Engineer: How does a small helical protein grip a surface where greasy patches sit among charged side chains? The target is a reactive intermediate/imine deaminase from an unclassified Microbacterium, and the binder is a 66-residue minibinder.

Target sequence: MGDITYLGAREDRNFTPAVIAGGLVHVSGQASVDLETGAIISGTFEEEMRRCVANLETLLVAAGSSLRHVVRIGAFVTAEDQIPEYNRIYRELFAHPRPARTTWVSPLESVKVELDAVAVLARP

Starting binder: NFEDDENLSDEELAERIEELKERIRKLAGDKVVKIIRRAEREHGYTLRQLYNVLKIALEIVEQRNQ

Modelled complex:
């Protein structure tokens, strides 16, 4: 039986922030929110995307990984006309070579962008 | 402990923030703390939001070391 580590799981939380299995870190969808309470921190698309990635980076480094170790990004933006700005900021925040990626245009309740990630653990 | 932290003053928040940073540093190293601090400075987090970021970061780091 392979080990699975549930990082940040709580009985009153609907999801686990980060799950480690098979040398991979699976990070739940992040947005421009207070990481502890889930309270939304509204801003422009750029402000929300940068906070979203900052939250993602915090969870990754705490779990023993990093943005450089991300192998897959799933992204949700709320409108097609945001795609050029999303790509511009994405290229700045994720250095070459960039991870595998899927981007959806989909309603989000009160945030402008959400990202999830799969990363490899950083080597000791 | 994070009990009774809903009504902390800014001074109390700042003090607890430094405690959280030190605990993270001891368990996961200075590099992790530096990355979290950089994110904080660049994104306009309030003291409360930073405290909350560090709380979940420490929770995760502690669990990783068990």
């Amino acid at each position: 039986m392979g080990d699975i580590t549930y990082l940040g799981a709580r009985e009153d939380r609907n999801f686990t922030p980060a799950v480690i299995a098979g040398g991979l870190v699976h990070v739940s969808g992040q947005a421009s929110v207070d990481l502890e309470t889930g309270a939304i921190i509204s801003g422009t698309f750029e402000e929300e995307m940068r906070r979203c990635v900052a939250n993602l980076e915090t969870l990754l480094v705490a779990a023993g990984s990093s943005l450089r170790h991300v192998v897959r990004i799933g992204a949700f933006v709320t409108a097609e006309d945001q795609i050029p700005e999303y790509n511009r900021i994405y290229r700045e925040l994720f250095a070459h070579p960039r991870p595998a990626r899927t981007t959806w245009v989909s309603p989000l309740e009160s945030v402008k962008v959400e990202l999830d990630a799969v990363a490899v653990l950083a080597r000791p | 402990n994070f009990e009774d932290d809903e009504n902390l003053s800014d001074e109390e928040l700042a003090e607890r923030i430094e405690e959280l940073k030190e605990r993270i540093r001891k368990l996961a190293g200075d590099k992790v703390v530096k990355i979290i601090r950089r994110a904080e400075r660049e994104h306009g987090y309030t003291l409360r939001q930073l405290y909350n970021v560090l709380k979940i970061a420490l929770e995760i780091v502690e669990q990783r070391n068990q």

Analyst: It has to cover nonpolar groups, such as the target's Leu7, Leu35 and Val61, while leaving partners or water for Asp34, Glu36, Glu57 and nearby arginines. All structures and outcomes here are computed, with designs judged by predicted interface scores rather than measured affinities. Each is compared with the parent sequence, the best so far.

Engineer: What does R64K, in the binder's helix 3, do?

Analyst: It is predicted to impair binding severely. Arg64 rests against the target's Leu7, Ala63 and Gly64, and with lysine no reliable binding pose emerges. Both are positive, so charge alone cannot explain the loss.

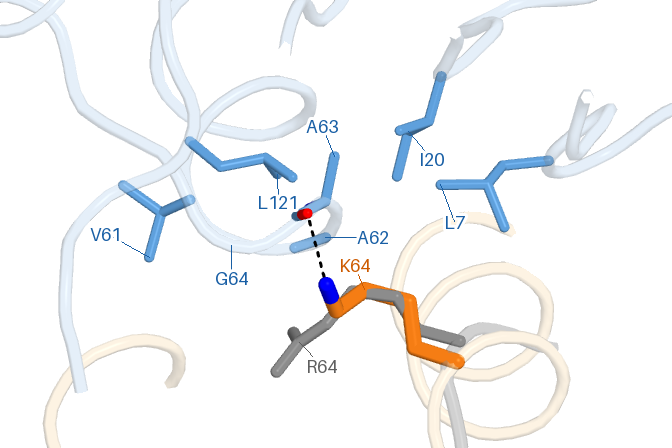
R64K beside target Leu7, Ala63 and Gly64, with the old side chain gray, the new one orange and the target's residues blue. Throughout, dashed lines are the polar contacts of just the one model drawn; a bond that most other predictions lack is treated as absent in the text.

Engineer: And N52R, in the same helix?

Analyst: That design is inferior by the score. Asn52 hydrogen-bonds to the target's Asp34 and lies against Asp34 and Glu36. Arginine forms a salt bridge with Asp34 and also reaches Thr37. Despite the opposite charges, a compact amide may fit this loop better than a long, flexible side chain.

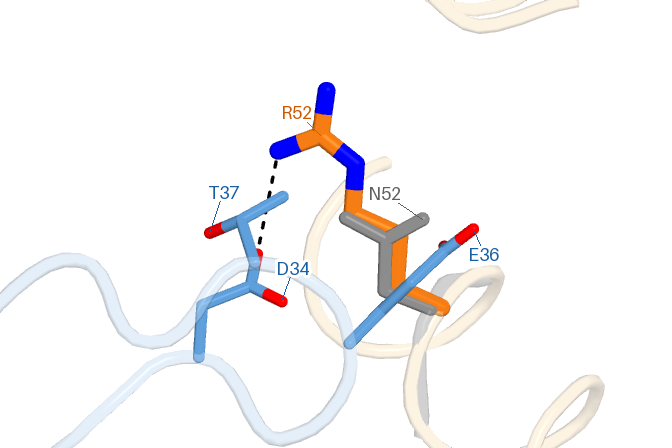
N52R with target Asp34, Glu36 and Thr37.

Engineer: What about A39I in helix 2, with N52V, E59D and I60S?

Analyst: The design is predicted to bind far worse, and its placement is uncertain. Valine cannot keep Asn52's hydrogen bond, aspartate shortens Glu59's reach toward the target's Arg10, and serine removes Ile60's nonpolar cover over target Leu7, Ala62 and Ala63. Ala39 only grazes the target. No single substitution can be blamed.

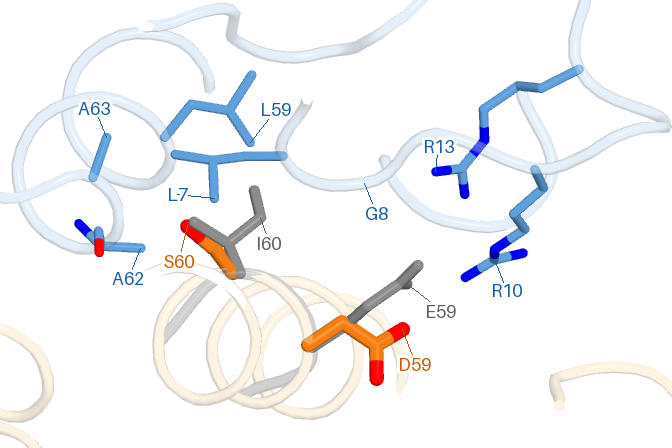
I60S and E59D laid onto the parent's pose, near target Leu7, Arg10, Ala62 and Ala63.

Engineer: How do I36V, Q49S, N52W and Q63Y fare together?

Analyst: They are predicted to be very damaging. In the parent, Ile36 touches the target's Thr58, Gln49 touches its Ile41, and Gln63 hydrogen-bonds to its Gly8 backbone. Shrinking the first two while swapping the amides at 52 and 63 for bulky rings could disturb both packing and hydrogen bonding, but there is no trustworthy pose to check.

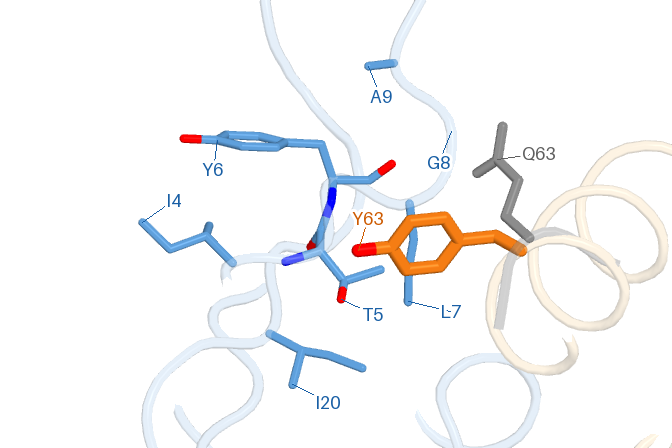
Q63Y laid onto the parent's pose, near target Tyr6, Leu7 and Gly8.

Engineer: What happens with N52I alone?

Analyst: It is far inferior by the score, with no dependable pose. Isoleucine is close to asparagine in size but cannot hydrogen-bond to the target's Asp34. Setting a greasy group against that carboxylate probably displaces water and offers nothing in return.

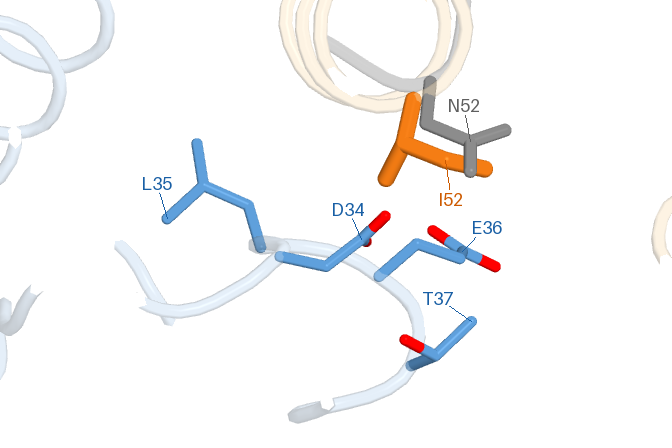
N52I with target Asp34, Leu35 and Glu36.

Engineer: And Y45Q, in the loop between helices 2 and 3?

Analyst: It is predicted to be tolerated, scoring about the same, so the parent stays. Tyr45 leans on the target's Arg51 and hydrogen-bonds to Asn55, whereas glutamine just brushes Arg51. Binder Arg64 also loses touch with target Leu7. These contacts appear to contribute little.

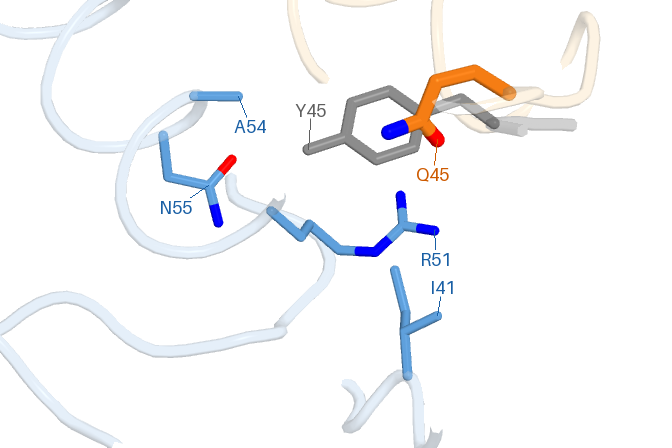
Y45Q with target Arg51 and Asn55.

Engineer: What follows from K55M, E59Q, V61T and R64M, all in helix 3?

Analyst: They are predicted to impair binding greatly, and the complex cannot be modelled with confidence. Three charges disappear, including the one pairing Glu59 with the target's Arg10, while threonine puts a hydroxyl where binder Val61 meets target Ala62. Any of these could matter.

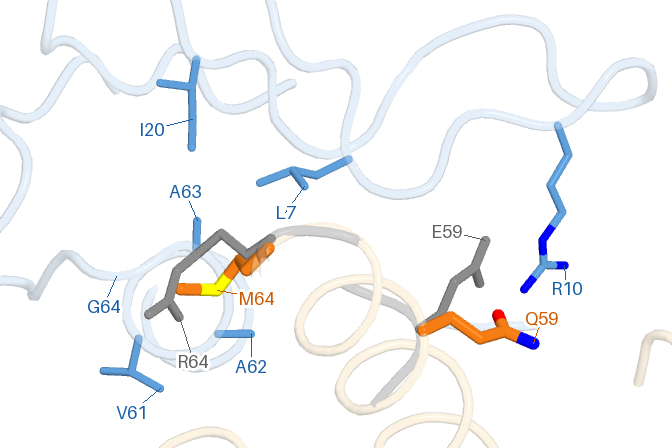
R64M and E59Q laid onto the parent's pose, near target Leu7, Arg10 and Ala63.

Engineer: What about H43F, in helix 2?

Analyst: It is predicted to improve binding and becomes the parent sequence. His43 contacts the target's Arg50 and Ala54 and makes a backbone hydrogen bond with Arg51. Phenylalanine gives up that bond but lies against all three, suggesting that the arginines' hydrocarbon stems welcome a nonpolar neighbor. Elsewhere, binder Lys55 settles against target Glu36, and Tyr45 loses its contacts.

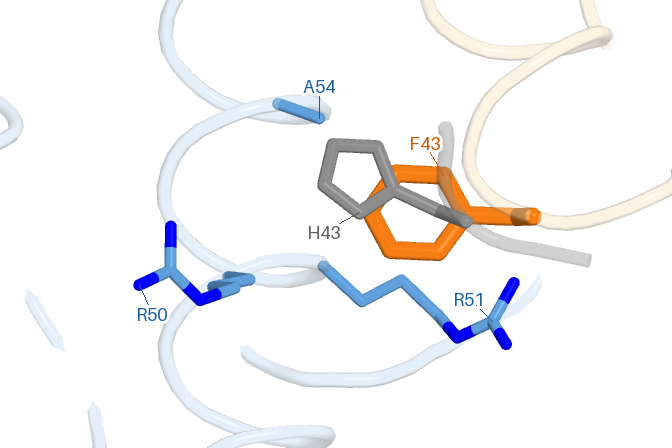
H43F with target Arg50, Arg51 and Ala54.

Engineer: And I36V by itself, on that parent?

Analyst: The design is essentially level by the score and is not carried forward. One carbon shorter than isoleucine, valine only skims the target's Thr58. That small loss of packing seems affordable.

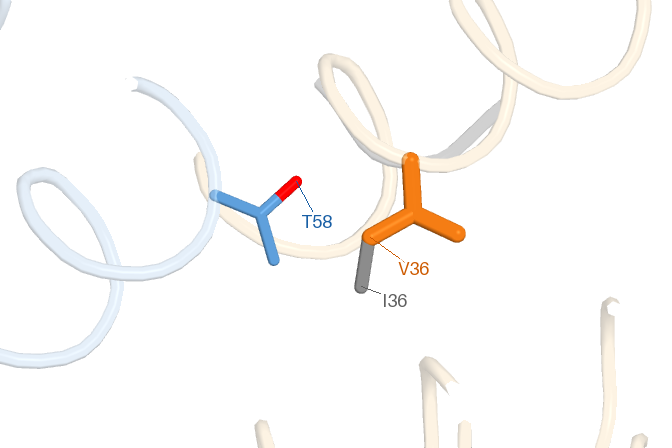
I36V with target Thr58.

Engineer: How about I60L, V61H, Q63E and R64I?

Analyst: This design is predicted to bind much worse and has no well-defined pose. The substitutions reshape the stretch of helix 3 facing the target's Leu7, Ala62 and Ala63, add a charge near its Gly8 backbone, and remove the side chain with which Arg64 now hydrogen-bonds to the Ala62 backbone. Their effects cannot be separated.

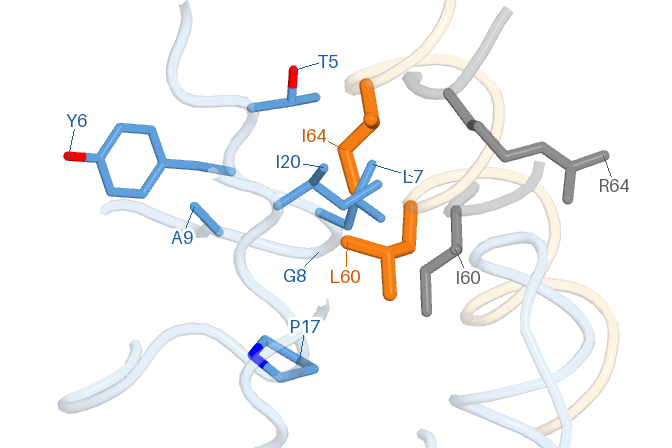
I60L and R64I laid onto the parent's pose, near target Tyr6, Leu7 and Gly8.

Engineer: What do A39H, F43L, L47P and R64V do?

Analyst: Together they are predicted to be advantageous, and all four enter the parent sequence. Ala39 has no lasting contact, but His39 reaches the target's Ala54 and hydrogen-bonds to Glu57 and Thr58, plausibly filling a gap with suitable polar groups. Leu43 keeps target Arg50 and Arg51 but leaves Ala54. Val64 trades arginine's hydrogen bond for nonpolar contact with target Leu7, and still touches Ala63. Binder Gln63 gains a bond to the target's Tyr6 backbone, while position 47 stays off the interface. The credit belongs to the group.

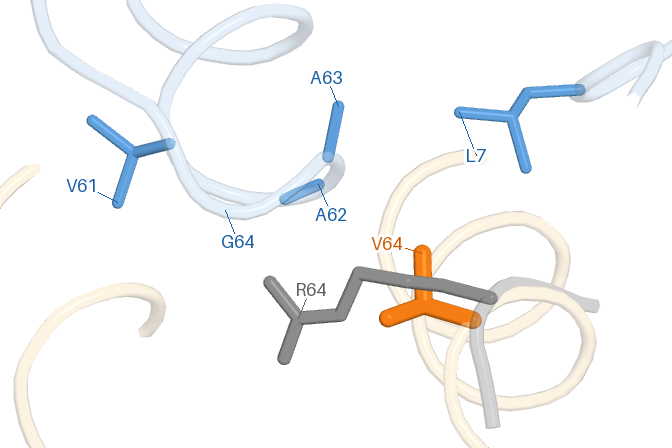
R64V with target Leu7, Ala62 and Ala63.

Engineer: And R38K, L43E, Q49F and I60L?

Analyst: The result is far inferior by the score, without a credible pose. Arg38 in the parent forms a salt bridge with the target's Glu57, which lysine may not reproduce. Glutamate at 43 might attract target Arg50 and Arg51, but sacrifices nonpolar cover. Gln49 makes only light contact, and Leu60 changes the shape presented to target Leu7. The cause remains unresolved.

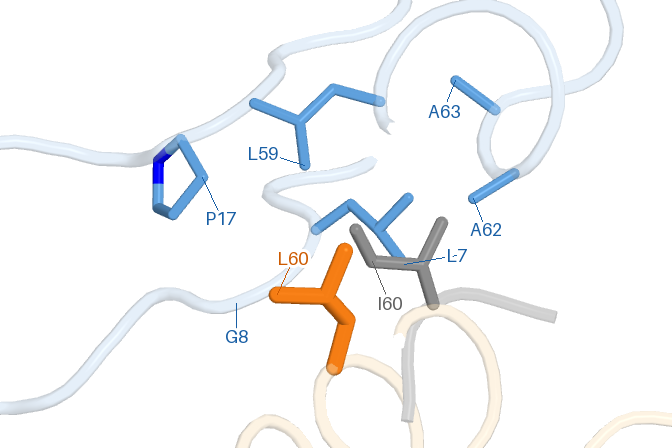
I60L with target Leu7, Ala62 and Ala63.

Engineer: What comes of I35T, I36G, I56T and V64G?

Analyst: They are predicted to be highly damaging, leaving the binder's position in doubt. All four remove hydrocarbon: Ile35 covers the target's Glu57, Thr58 and Val61, Ile36 its Thr58, Ile56 its Leu35, and Val64 its Leu7 and Ala63. Glycines may also loosen the helices.

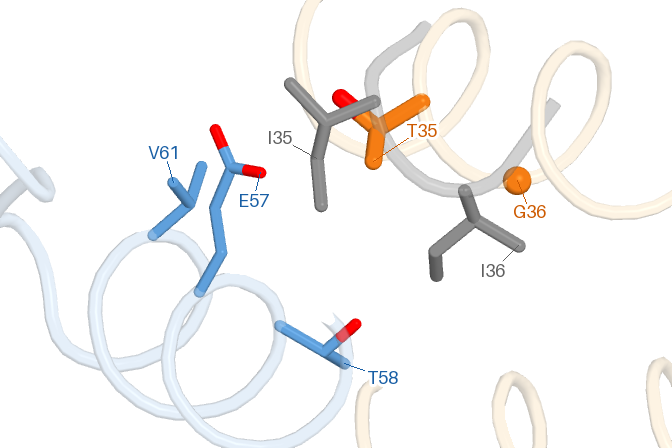
I35T and I36G laid onto the parent's pose, near target Glu57, Thr58 and Val61.

Engineer: How do I36A, K55E, I56T and A57P compare?

Analyst: They are predicted to impair binding sharply, and no convincing pose is found. Lys55 now forms a salt bridge with the target's Glu36, which glutamate would repel. Both isoleucines lose packing surface, and proline may kink helix 3. Each is a plausible contributor.

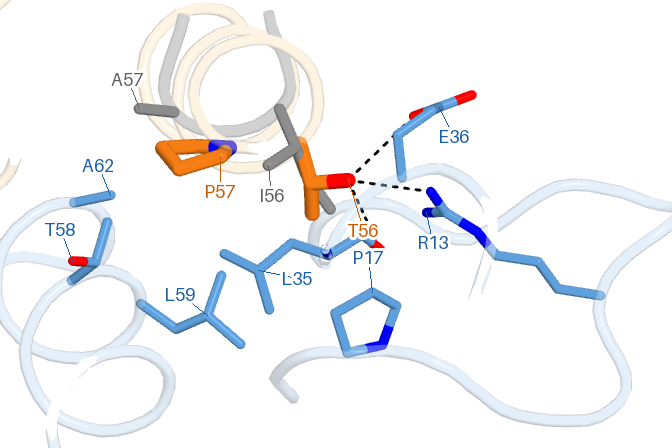
I56T and A57P with target Leu35, Thr58 and Ala62.

Engineer: What about N52W alone?

Analyst: It is predicted to bind worse. Tryptophan spreads over the target's Asp34, Glu36 and Thr37 but loses the hydrogen bond to Asp34, and binder Lys55 loses its salt bridge to Glu36. As with arginine, extra reach apparently cannot replace asparagine's fit.

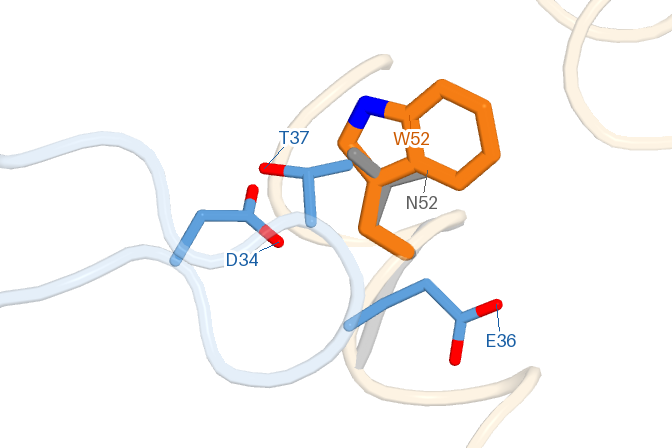
N52W with target Asp34, Glu36 and Thr37.

Engineer: And V32F, in helix 2, with H39A, L43F and V64R?

Analyst: That design is much inferior by the score. Phe32 extends beyond the target's Val61 to Thr58 and Ala62, but binder Ile35 and Ile36 leave Thr58, and Lys31 leaves Val61, so the ring may crowd its neighbors. The other substitutions restore earlier residues, with their earlier contacts, and erase His39's hydrogen bonds. Both crowding and those lost bonds could contribute.

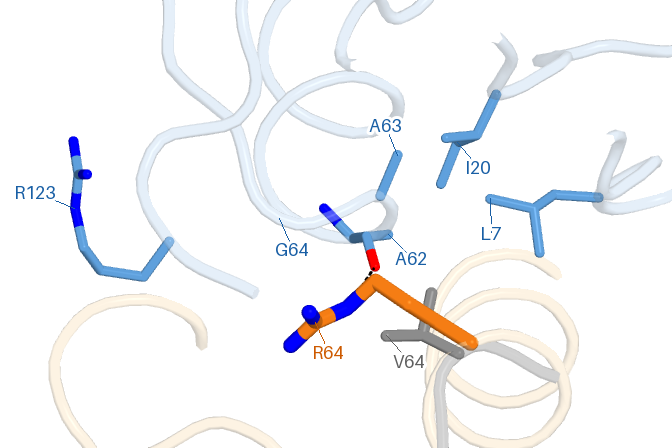
V64R with target Leu7, Ala62, Ala63 and Gly64.

Engineer: What do H39S, L43H, V53A and Q63E give?

Analyst: A design predicted to bind far worse. Ser39 loses the hydrogen bonds to the target's Glu57 and Thr58, Ala53 scarcely reaches its Leu35, and Glu63 keeps the Gly8 backbone bond but not the one to Tyr6. His43 and Tyr45 regain their starting contacts, evidently without compensating. His39 is again missing from a poorer design, which is suggestive but does not isolate it.

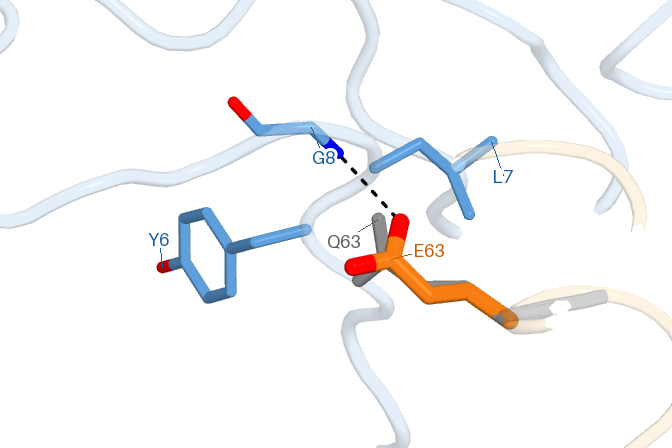
Q63E with target Tyr6, Leu7 and Gly8.

Engineer: Which design is best overall?

Analyst: The one carrying A39H, H43L, L47P and R64V relative to the start. It is far superior to the starting design by the score, and its predicted interface is confident.

Final sequence: NFEDDENLSDEELAERIEELKERIRKLAGDKVVKIIRRHERELGYTPRQLYNVLKIALEIVEQVNQ

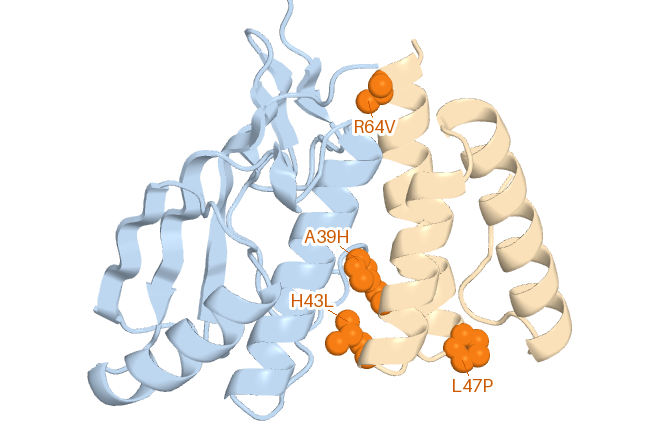
The whole final complex, with the target pale blue, the binder pale orange and side chains that differ from the start as orange spheres.

Engineer: So what does this target want from a binder?

Analyst: The predictions favor two helices that combine moderate-sized nonpolar side chains with well-placed polar ones. On helix 2, Val32, Ile35 and Ile36 cover the target's Thr58 and Val61, with valine tolerated at 36. Arg38 and His39 supply partners for target Glu57, and a nonpolar residue at 43 suits the stems of Arg50 and Arg51.

On helix 3, Val53 and Ile56 meet the target's Leu35, while Ile60, Val61 and Val64 cover its Leu7, Ala62 and Ala63. Asn52 bonds to target Asp34, Lys55 pairs with Glu36, Glu59 pairs with Arg10, and Gln63 binds the backbone around Leu7. Tyr45 appears dispensable.

Single substitutions support a nonpolar residue at 43 and a small polar amide at 52, and warn against arginine, isoleucine or tryptophan at 52 and lysine at 64. With less certainty, since the evidence comes from combinations, the predictions also favor keeping His39 and the salt bridges, and avoiding smaller or more polar replacements across the nonpolar face, or glycine and proline in the middle of these helices.